Nanobody variants against a bacterial TPP-binding domain protein

The target was a bacterial thiamine pyrophosphate enzyme N-terminal TPP-binding domain-containing protein.

Target sequence: MKREVAAEIVDSLKEAGVDFVATLTEANLHDLVIALGEDPAIHHVPVTREEEGIGVCAGAYLGGKKPAMVMMNAGFLLSANAIATVCIHPGIPVLMLIGHSGGVGEENAGHATVGALTEPVLQAMHIVYEKVGRFEEIRPAVRDSQTLARSSRRPTAIVLNKQALR

Starting nanobody (VHH), numbered sequentially rather than by an antibody scheme: EVQLVESGGGVVQPGGSLRLSCAASGFSVRDSTMSWVRQAPGKGPEWVSSILVVLGLILYADSVKGRFTISRDNSKNTLYLQMNSLRPEDTALYYCAKEDFGSYGWDEYSSQGTLVTVSS

This is the structural model for those sequences.
């Protein structure tokens, strides 16, 4: 991820009122994780498991913060049960930034499966999401998704096309 | 220790049917997210269907919805793919996989697969 893309994501989160972000350390999101950790306006919590990230975001919301969770699509799939039980059932809005890799054309079968399952699982969970593949789409997607999460009292997602935003 | 063995492939005419099997050992199919993936000659892998442990979801690629049915038999520890209304574009090597979403690399297990050829 280019540094200017990471900066735009952080600025967009701040403009949307996000002040708490949980992240899983991941090489593909490295510049974004660094930018979040360096910003004094955001309480950044790096986690080792995505379920922990979902849990601390829910706790932060109950404590009056406006949380977001940053993860790769494999992490979203791993945490789907936690998202359903911790956020969806109790009505807790958490903006999820999901880095997407894999899908059609992927040479690694495991990455292809993870890429292919991301949107079907979001749809089956009734999570409203937007796909972002261009720099200029970042800011309106973050703003609109955060607005929807808070107004609906449900998690929402942004699926970042990592390859297009490199 | 984990092993997956696919069978049931073959040559079939358009509109025909096949049932693929994936016999598993070293783990329980009931307690695992299991997928079918296919790879056509000269193309990358394409996800076909999954049974997910999370939420009990059964999901299909759009290209196979309504024609393919994924299932399992816990007593035989075996995953199945019932393929109906087969088309030439379904020609591929089909393999099953145990999904480990906690890995960002090489921890998903599959074997050599079973070849399905749909032609006159």
């Amino acid at each position: 991820m280019k540094r200017e893309v990471a900066a735009e994501i952080v600025d967009s989160l701040k403009e949307a009122g996000v002040d708490f972000v949980a992240t899983l350390t991941e090489a593909n999101l490295h510049d974004l994780v660094i930018a979040l950790g360096e910003d004094p306006a955001i309480h950044h919590v790096p986690v080792t498991r995505e379920e922990e990230g979902i849990g601390v975001c829910a706790g932060a919301y109950l404590g009056g913060k406006k949380p977001a969770m940053v993860m790769m699509n494999a992490g979203f799939l791993l945490s789907a049960n936690a998202i359903a039980t911790v956020c969806i059932h109790p009505g807790i809005p958490v903006l999820m930034l999901i880095g997407h890799s894999g899908g059609v054309g992927e040479e690694n079968a495991g990455h292809a499966t993870v890429g292919a399952l991301t949107e079907p699982v979001l749809q089956a969970m009734h999570i409203v999401y937007e796909k972002v593949g261009r720099f200029e789409e970042i800011r309106p997607a973050v703003r609109d998704s955060q607005t929807l999460a808070r107004s609906s009292r449900r998690p929402t997602a942004i699926v970042l096309n990592k390859q297009a935003l490199r | 220790e984990v092993q997956l063995v696919e069978s049931g492939g073959g040559v079939v005419q358009p509109g025909g049917s096949l049932r693929l099997s994936c016999a598993a050992s070293g783990f329980s199919v009931r307690d695992s997210t299991m997928s079918w993936v296919r790879q056509a000659p000269g193309k990358g892998p394409e996800w076909v269907s999954s049974i997910l442990v999370v939420l009990g979801l059964i999901l299909y690629a759009d290209s196979v919805k309504g024609r393919f049915t994924i299932s399992r038999d816990n007593s035989k520890n075996t995953l199945y793919l019932q393929m109906n209304s087969l088309r030439p574009e379904d020609t591929a090597l089909y393999y099953c996989a145990k999904e480990d979403f906690g890995s960002y690399g090489w921890d998903e297990y599959s074997s050599q697969g079973t070849l399905v050829t749909v032609s006159s």

All structures and binding outcomes here are predictions, with no measurements behind them.

The first design carried F101M and was predicted to bind far worse than the starting nanobody, which remained the running best. The binder's Phe101 had rested against a hydrophobic helical patch formed by target Leu77, Leu78, Val114 and Leu117. With methionine, no reliable complex emerged, suggesting that a flexible chain could not replace the broad, rigid ring.

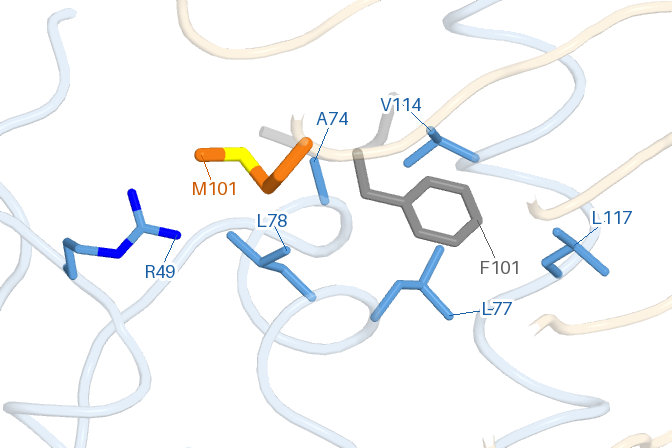
F101M laid onto the earlier pose, with the old side chain gray, the new one orange and target residues, including Leu77, Leu78, Val114 and Leu117, blue. The close-ups each come from a single predicted structure, whose polar contacts are dashed; some don't hold up in repeat predictions, and the text doesn't count them.

With the running best as the baseline, L59Q sharply lowered predicted affinity. Binder Leu59 had lain against target Pro120, and the variant could not be placed with confidence. A polar amide was probably a poor partner for the nonpolar proline ring.

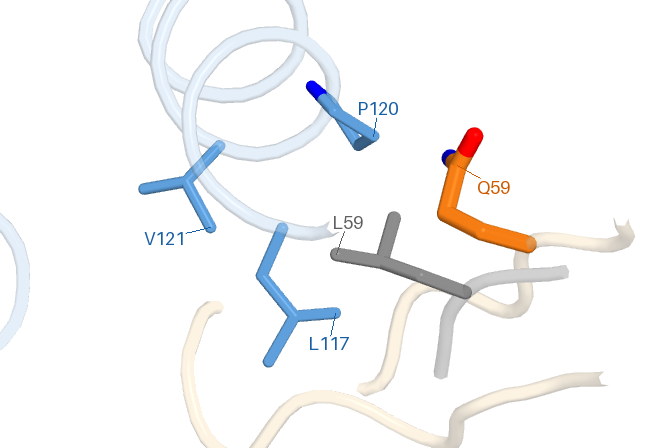
L59Q with target Leu117, Pro120 and Val121.

Under the combined S35Y, L59Y and F101H edits, the modelled interaction was strongly disfavoured. Binder Ser35 had only grazed target Thr113, while Leu59 and Phe101 had made hydrophobic contacts. The new binding mode was uncertain. Added bulk or the more polar histidine could have been responsible, but the effects could not be separated.

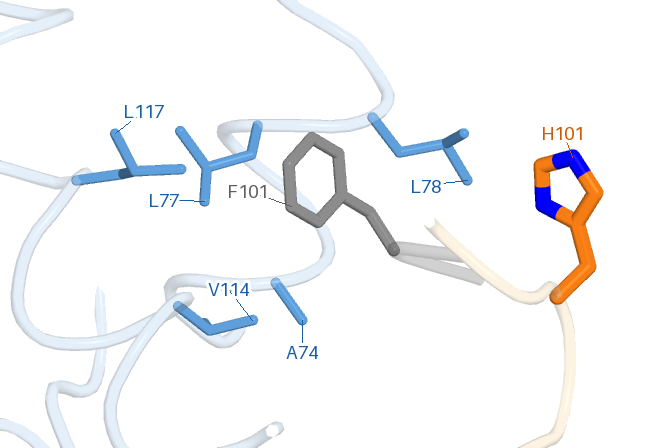
F101H laid onto the earlier pose, near target Leu77, Leu78, Val114 and Leu117.

The model said E108I greatly weakened the interface. Binder Glu108 had held no consistent contact with the target, and the variant had no dependable pose, so the contacts did not explain the loss.

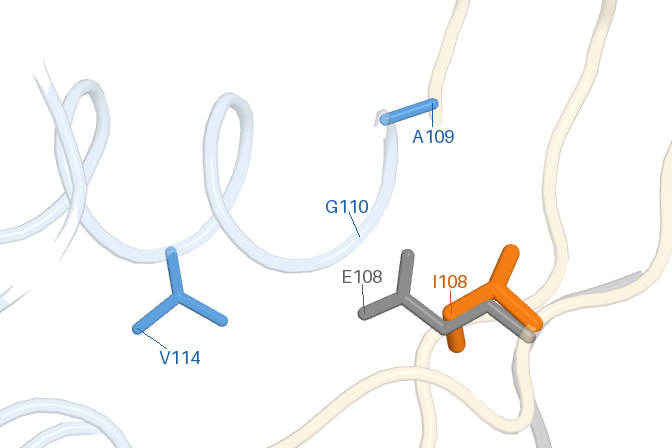
E108I with target Ala109, Gly110 and Val114.

As for L52V, the binder ended up with far worse predicted binding. Its Leu52 had only brushed target Leu117 and Val121, yet valine left the complex unresolved. The longer leucine may have helped support the neighbouring hydrophobic contacts.

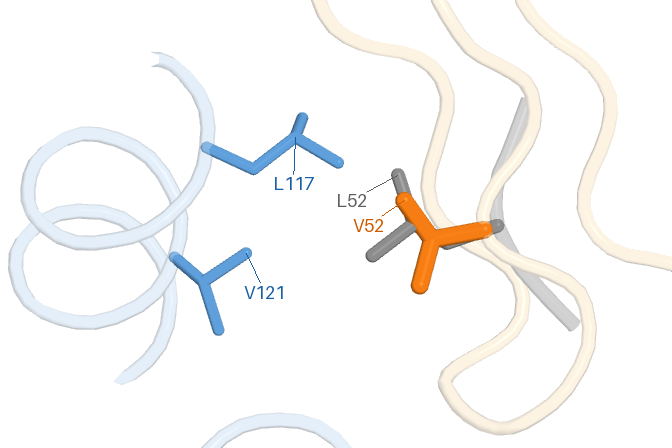
L52V with target Leu117 and Val121.

Following G102Y, the target was expected to be bound about as well as by the running best. Binder Gly102 had scarcely reached target Leu78, whereas tyrosine packed against it. The fuller contact brought no clear benefit, and the edit was not kept.

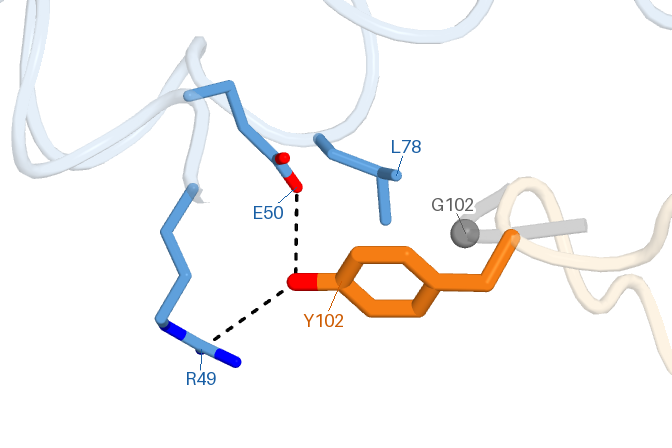
G102Y with target Arg49, Glu50 and Leu78.

Against the running best, E99Y, F101V and G102V together lowered computed affinity by a wide margin. Binder Glu99 had leaned on target Thr113, and Phe101 had covered the hydrophobic patch. No convincing pose remained. Loss of the phenyl ring was a plausible cause, given F101M, although the other edits may have contributed.

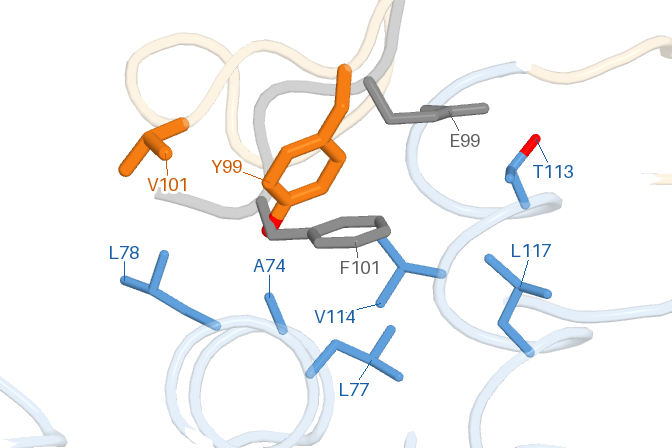
F101V and E99Y laid onto the earlier pose, near target Leu77, Leu78, Thr113, Val114 and Leu117.

Under the G105Y variant, the predicted interaction was essentially unaffected. Neither glycine nor tyrosine at this binder position engaged the target consistently. The adjacent Tyr104 gained a contact with target His111, but the edit was not carried forward.

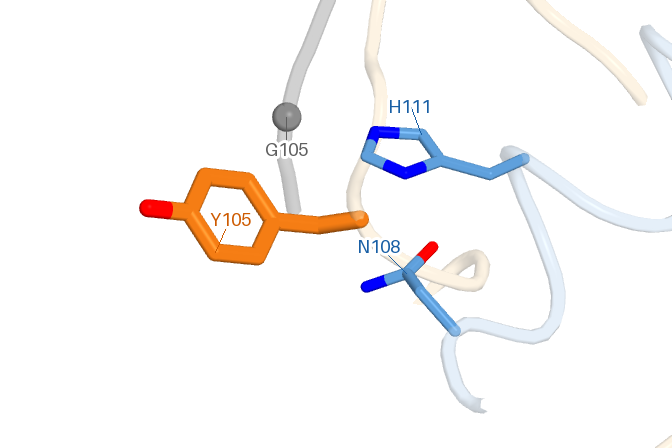
G105Y with target Asn108 and His111.

According to the model, L57G severely weakened the interface. Binder Leu57 had sat against target Ala124, and without that side chain the nanobody had no well-defined placement. The small alanine probably needed a sizeable nonpolar partner to reach and cover it.

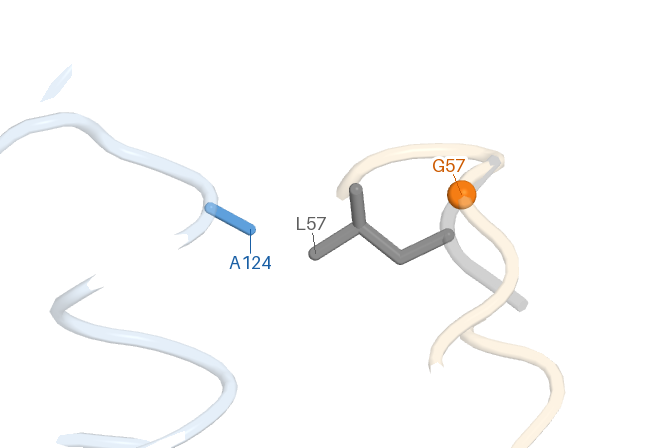
L57G with target Ala124.

As for L57I, the design came out binding far worse in the prediction. The contact between binder Leu57 and target Ala124 gave way to an uncertain complex. Isoleucine matches leucine in size but branches nearer the backbone, so shape appeared to matter as well as hydrophobicity.

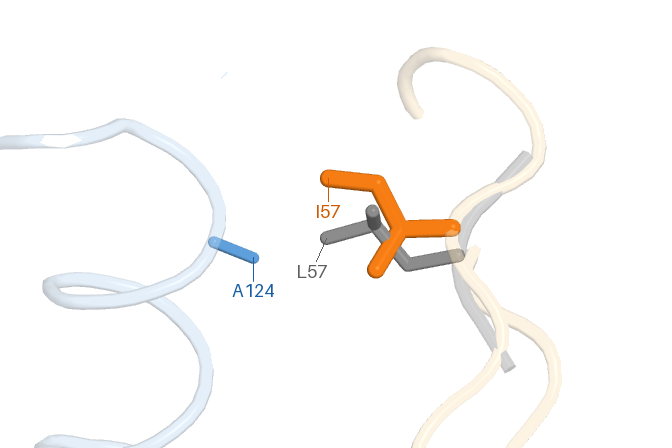
L57I with target Ala124.

Following W106A, the target was predicted to be bound far better, and this design became the running best. Neither the binder's Trp106 nor the new alanine made a persistent target contact, so direct contacts did not account for the gain. Removing the bulky indole may have let the surrounding loop settle more favourably.

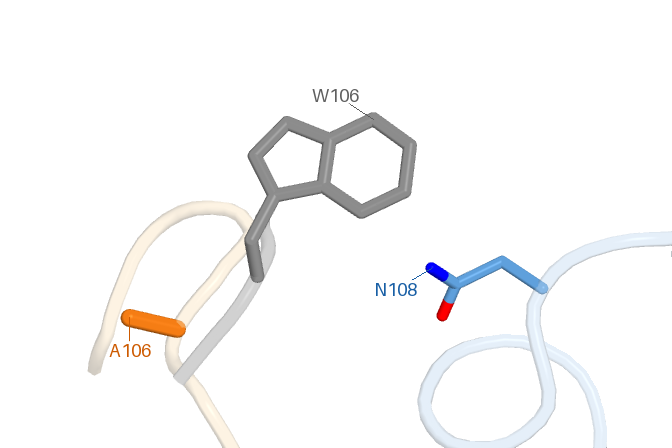
W106A with target Asn108.

With the W106A design as the baseline, F101N greatly lowered expected affinity. Binder Phe101 had still covered target Leu77, Leu78, Val114 and Leu117, and asparagine yielded no trustworthy pose. Since both polar asparagine and nonpolar methionine fared badly, the patch seemed to prefer the large aromatic ring.

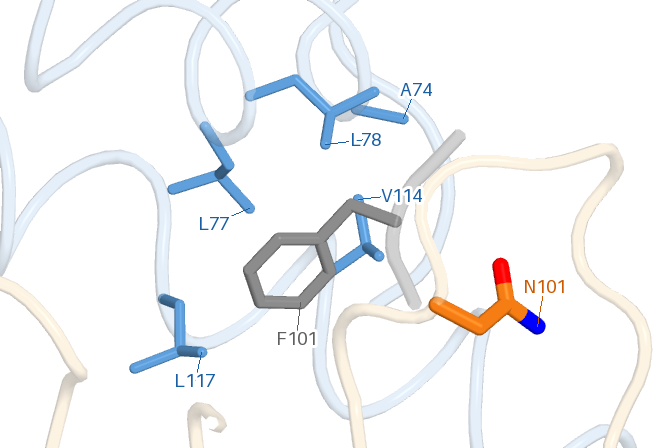
F101N laid onto the earlier pose, near target Leu77, Leu78, Val114 and Leu117.

Under S35A, L52I and L59I together, the computed interaction was heavily disfavoured. In the running best, binder Leu59 spanned target Leu117, Pro120 and Val121, while binder Ser35 and Leu52 made only glancing contacts. The variant could not be positioned reliably. Branching near the backbone may again have been unsuitable, though no edit was isolated.

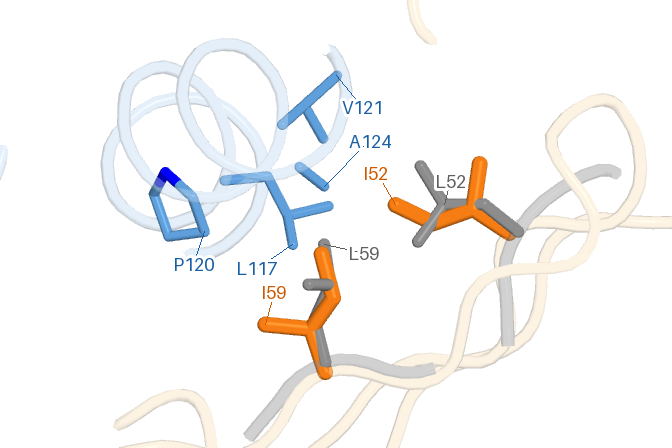
L59I and L52I with target Leu117, Pro120, Val121 and Ala124.

The model indicated that V54Y, L59V and F101L together left the interface much weaker. Binder Val54 had met target Ala80 and Asn81. This design enlarged that side chain while shrinking those at 59 and 101, and its binding geometry was unclear. Crowding, lost hydrophobic coverage or both could have been at work.

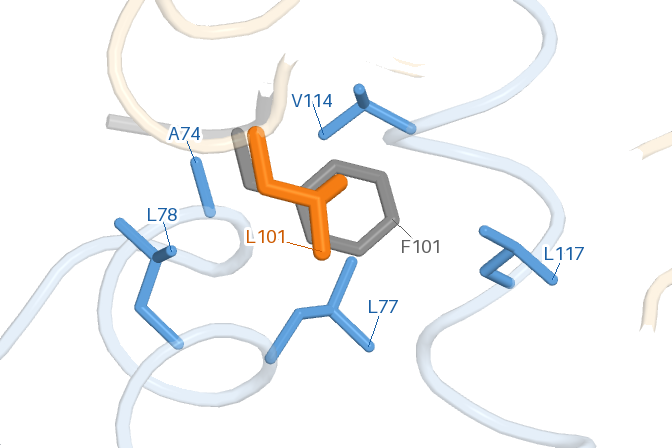
F101L with target Leu77, Leu78, Val114 and Leu117.

As for V54D, the nanobody ended up with better predicted binding, and the edit joined W106A in the running best. Where valine had contacted target Ala80 and Asn81, aspartate kept only Asn81. Binder Leu55 took up the contact with Ala80, and binder Tyr104 settled against target Ser101 and His111. A carboxylate may have suited the polar asparagine, although no hydrogen bond between them was identified and the gain could also have come from the other shifts.

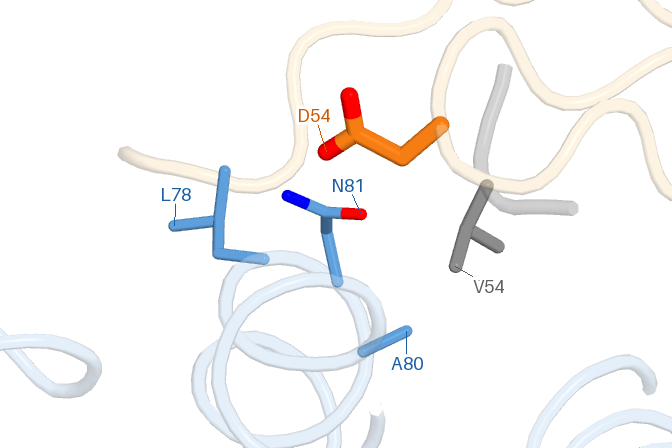
V54D with target Leu78, Ala80 and Asn81.

Following S28T, Y104S and E108S, the target was expected to be bound better than by the running best, and all three edits were kept. Binder position 28 had no lasting target contact before or after. Binder Tyr104 had packed against target Ala74, Ser101, His111 and Val114. It had also hydrogen-bonded to target Ser101, to the backbone of target Ser101 and Gly102, and through its own backbone to His111. Serine merely skimmed target Ala74, Gly110, His111 and Val114.

In the same design, binder position 108 went from light contact with target Ala109, Gly110 and Thr113 to brushing Gly110 alone, while binder Leu52 came to rest more firmly on target Leu117. The contacts did not readily explain a gain alongside so many lost interactions. Smaller side chains may have let the hydrophobic face seat better, but no single edit could be credited.

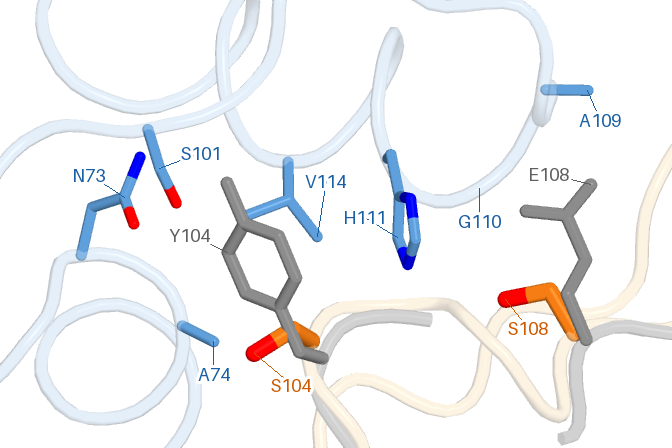
Y104S and E108S with target residues including Ala74, Ser101, Ala109, Gly110, His111 and Val114.

The best design overall carried S28T, V54D, Y104S, W106A and E108S. It was predicted to bind far better than the start, and its interface was modelled with confidence.

Final sequence: EVQLVESGGGVVQPGGSLRLSCAASGFTVRDSTMSWVRQAPGKGPEWVSSILVDLGLILYADSVKGRFTISRDNSKNTLYLQMNSLRPEDTALYYCAKEDFGSSGADSYSSQGTLVTVSS

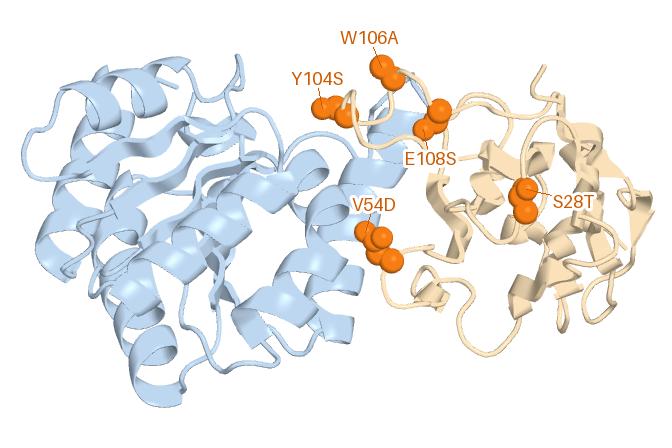
The whole final complex, with the target pale blue, the binder pale orange and side chains that differ from the start shown as orange spheres.

Overall, the predictions favoured a closely fitted hydrophobic face against the target's helices. That meant phenylalanine at binder position 101 for target Leu77, Leu78, Val114 and Leu117, and leucines at binder positions 52, 57 and 59 for the target stretch from Leu117 to Ala124. Binder Pro45, Trp47, Leu55, Tyr95 and Glu99 also lined the final interface, though none was tested alone. Aspartate was preferred over valine at binder position 54, beside target Asn81, and alanine was strongly preferred over tryptophan at 106. Serines at 104 and 108 were supported only as a set with Thr28.

The predictions argued against replacing the binder's Phe101, shortening its tested leucines or moving their branch point, and placing glutamine at 59 or isoleucine at 108. Tyrosine at 102 or 105 offered no clear advantage, so added contacts alone were a poor guide to predicted affinity.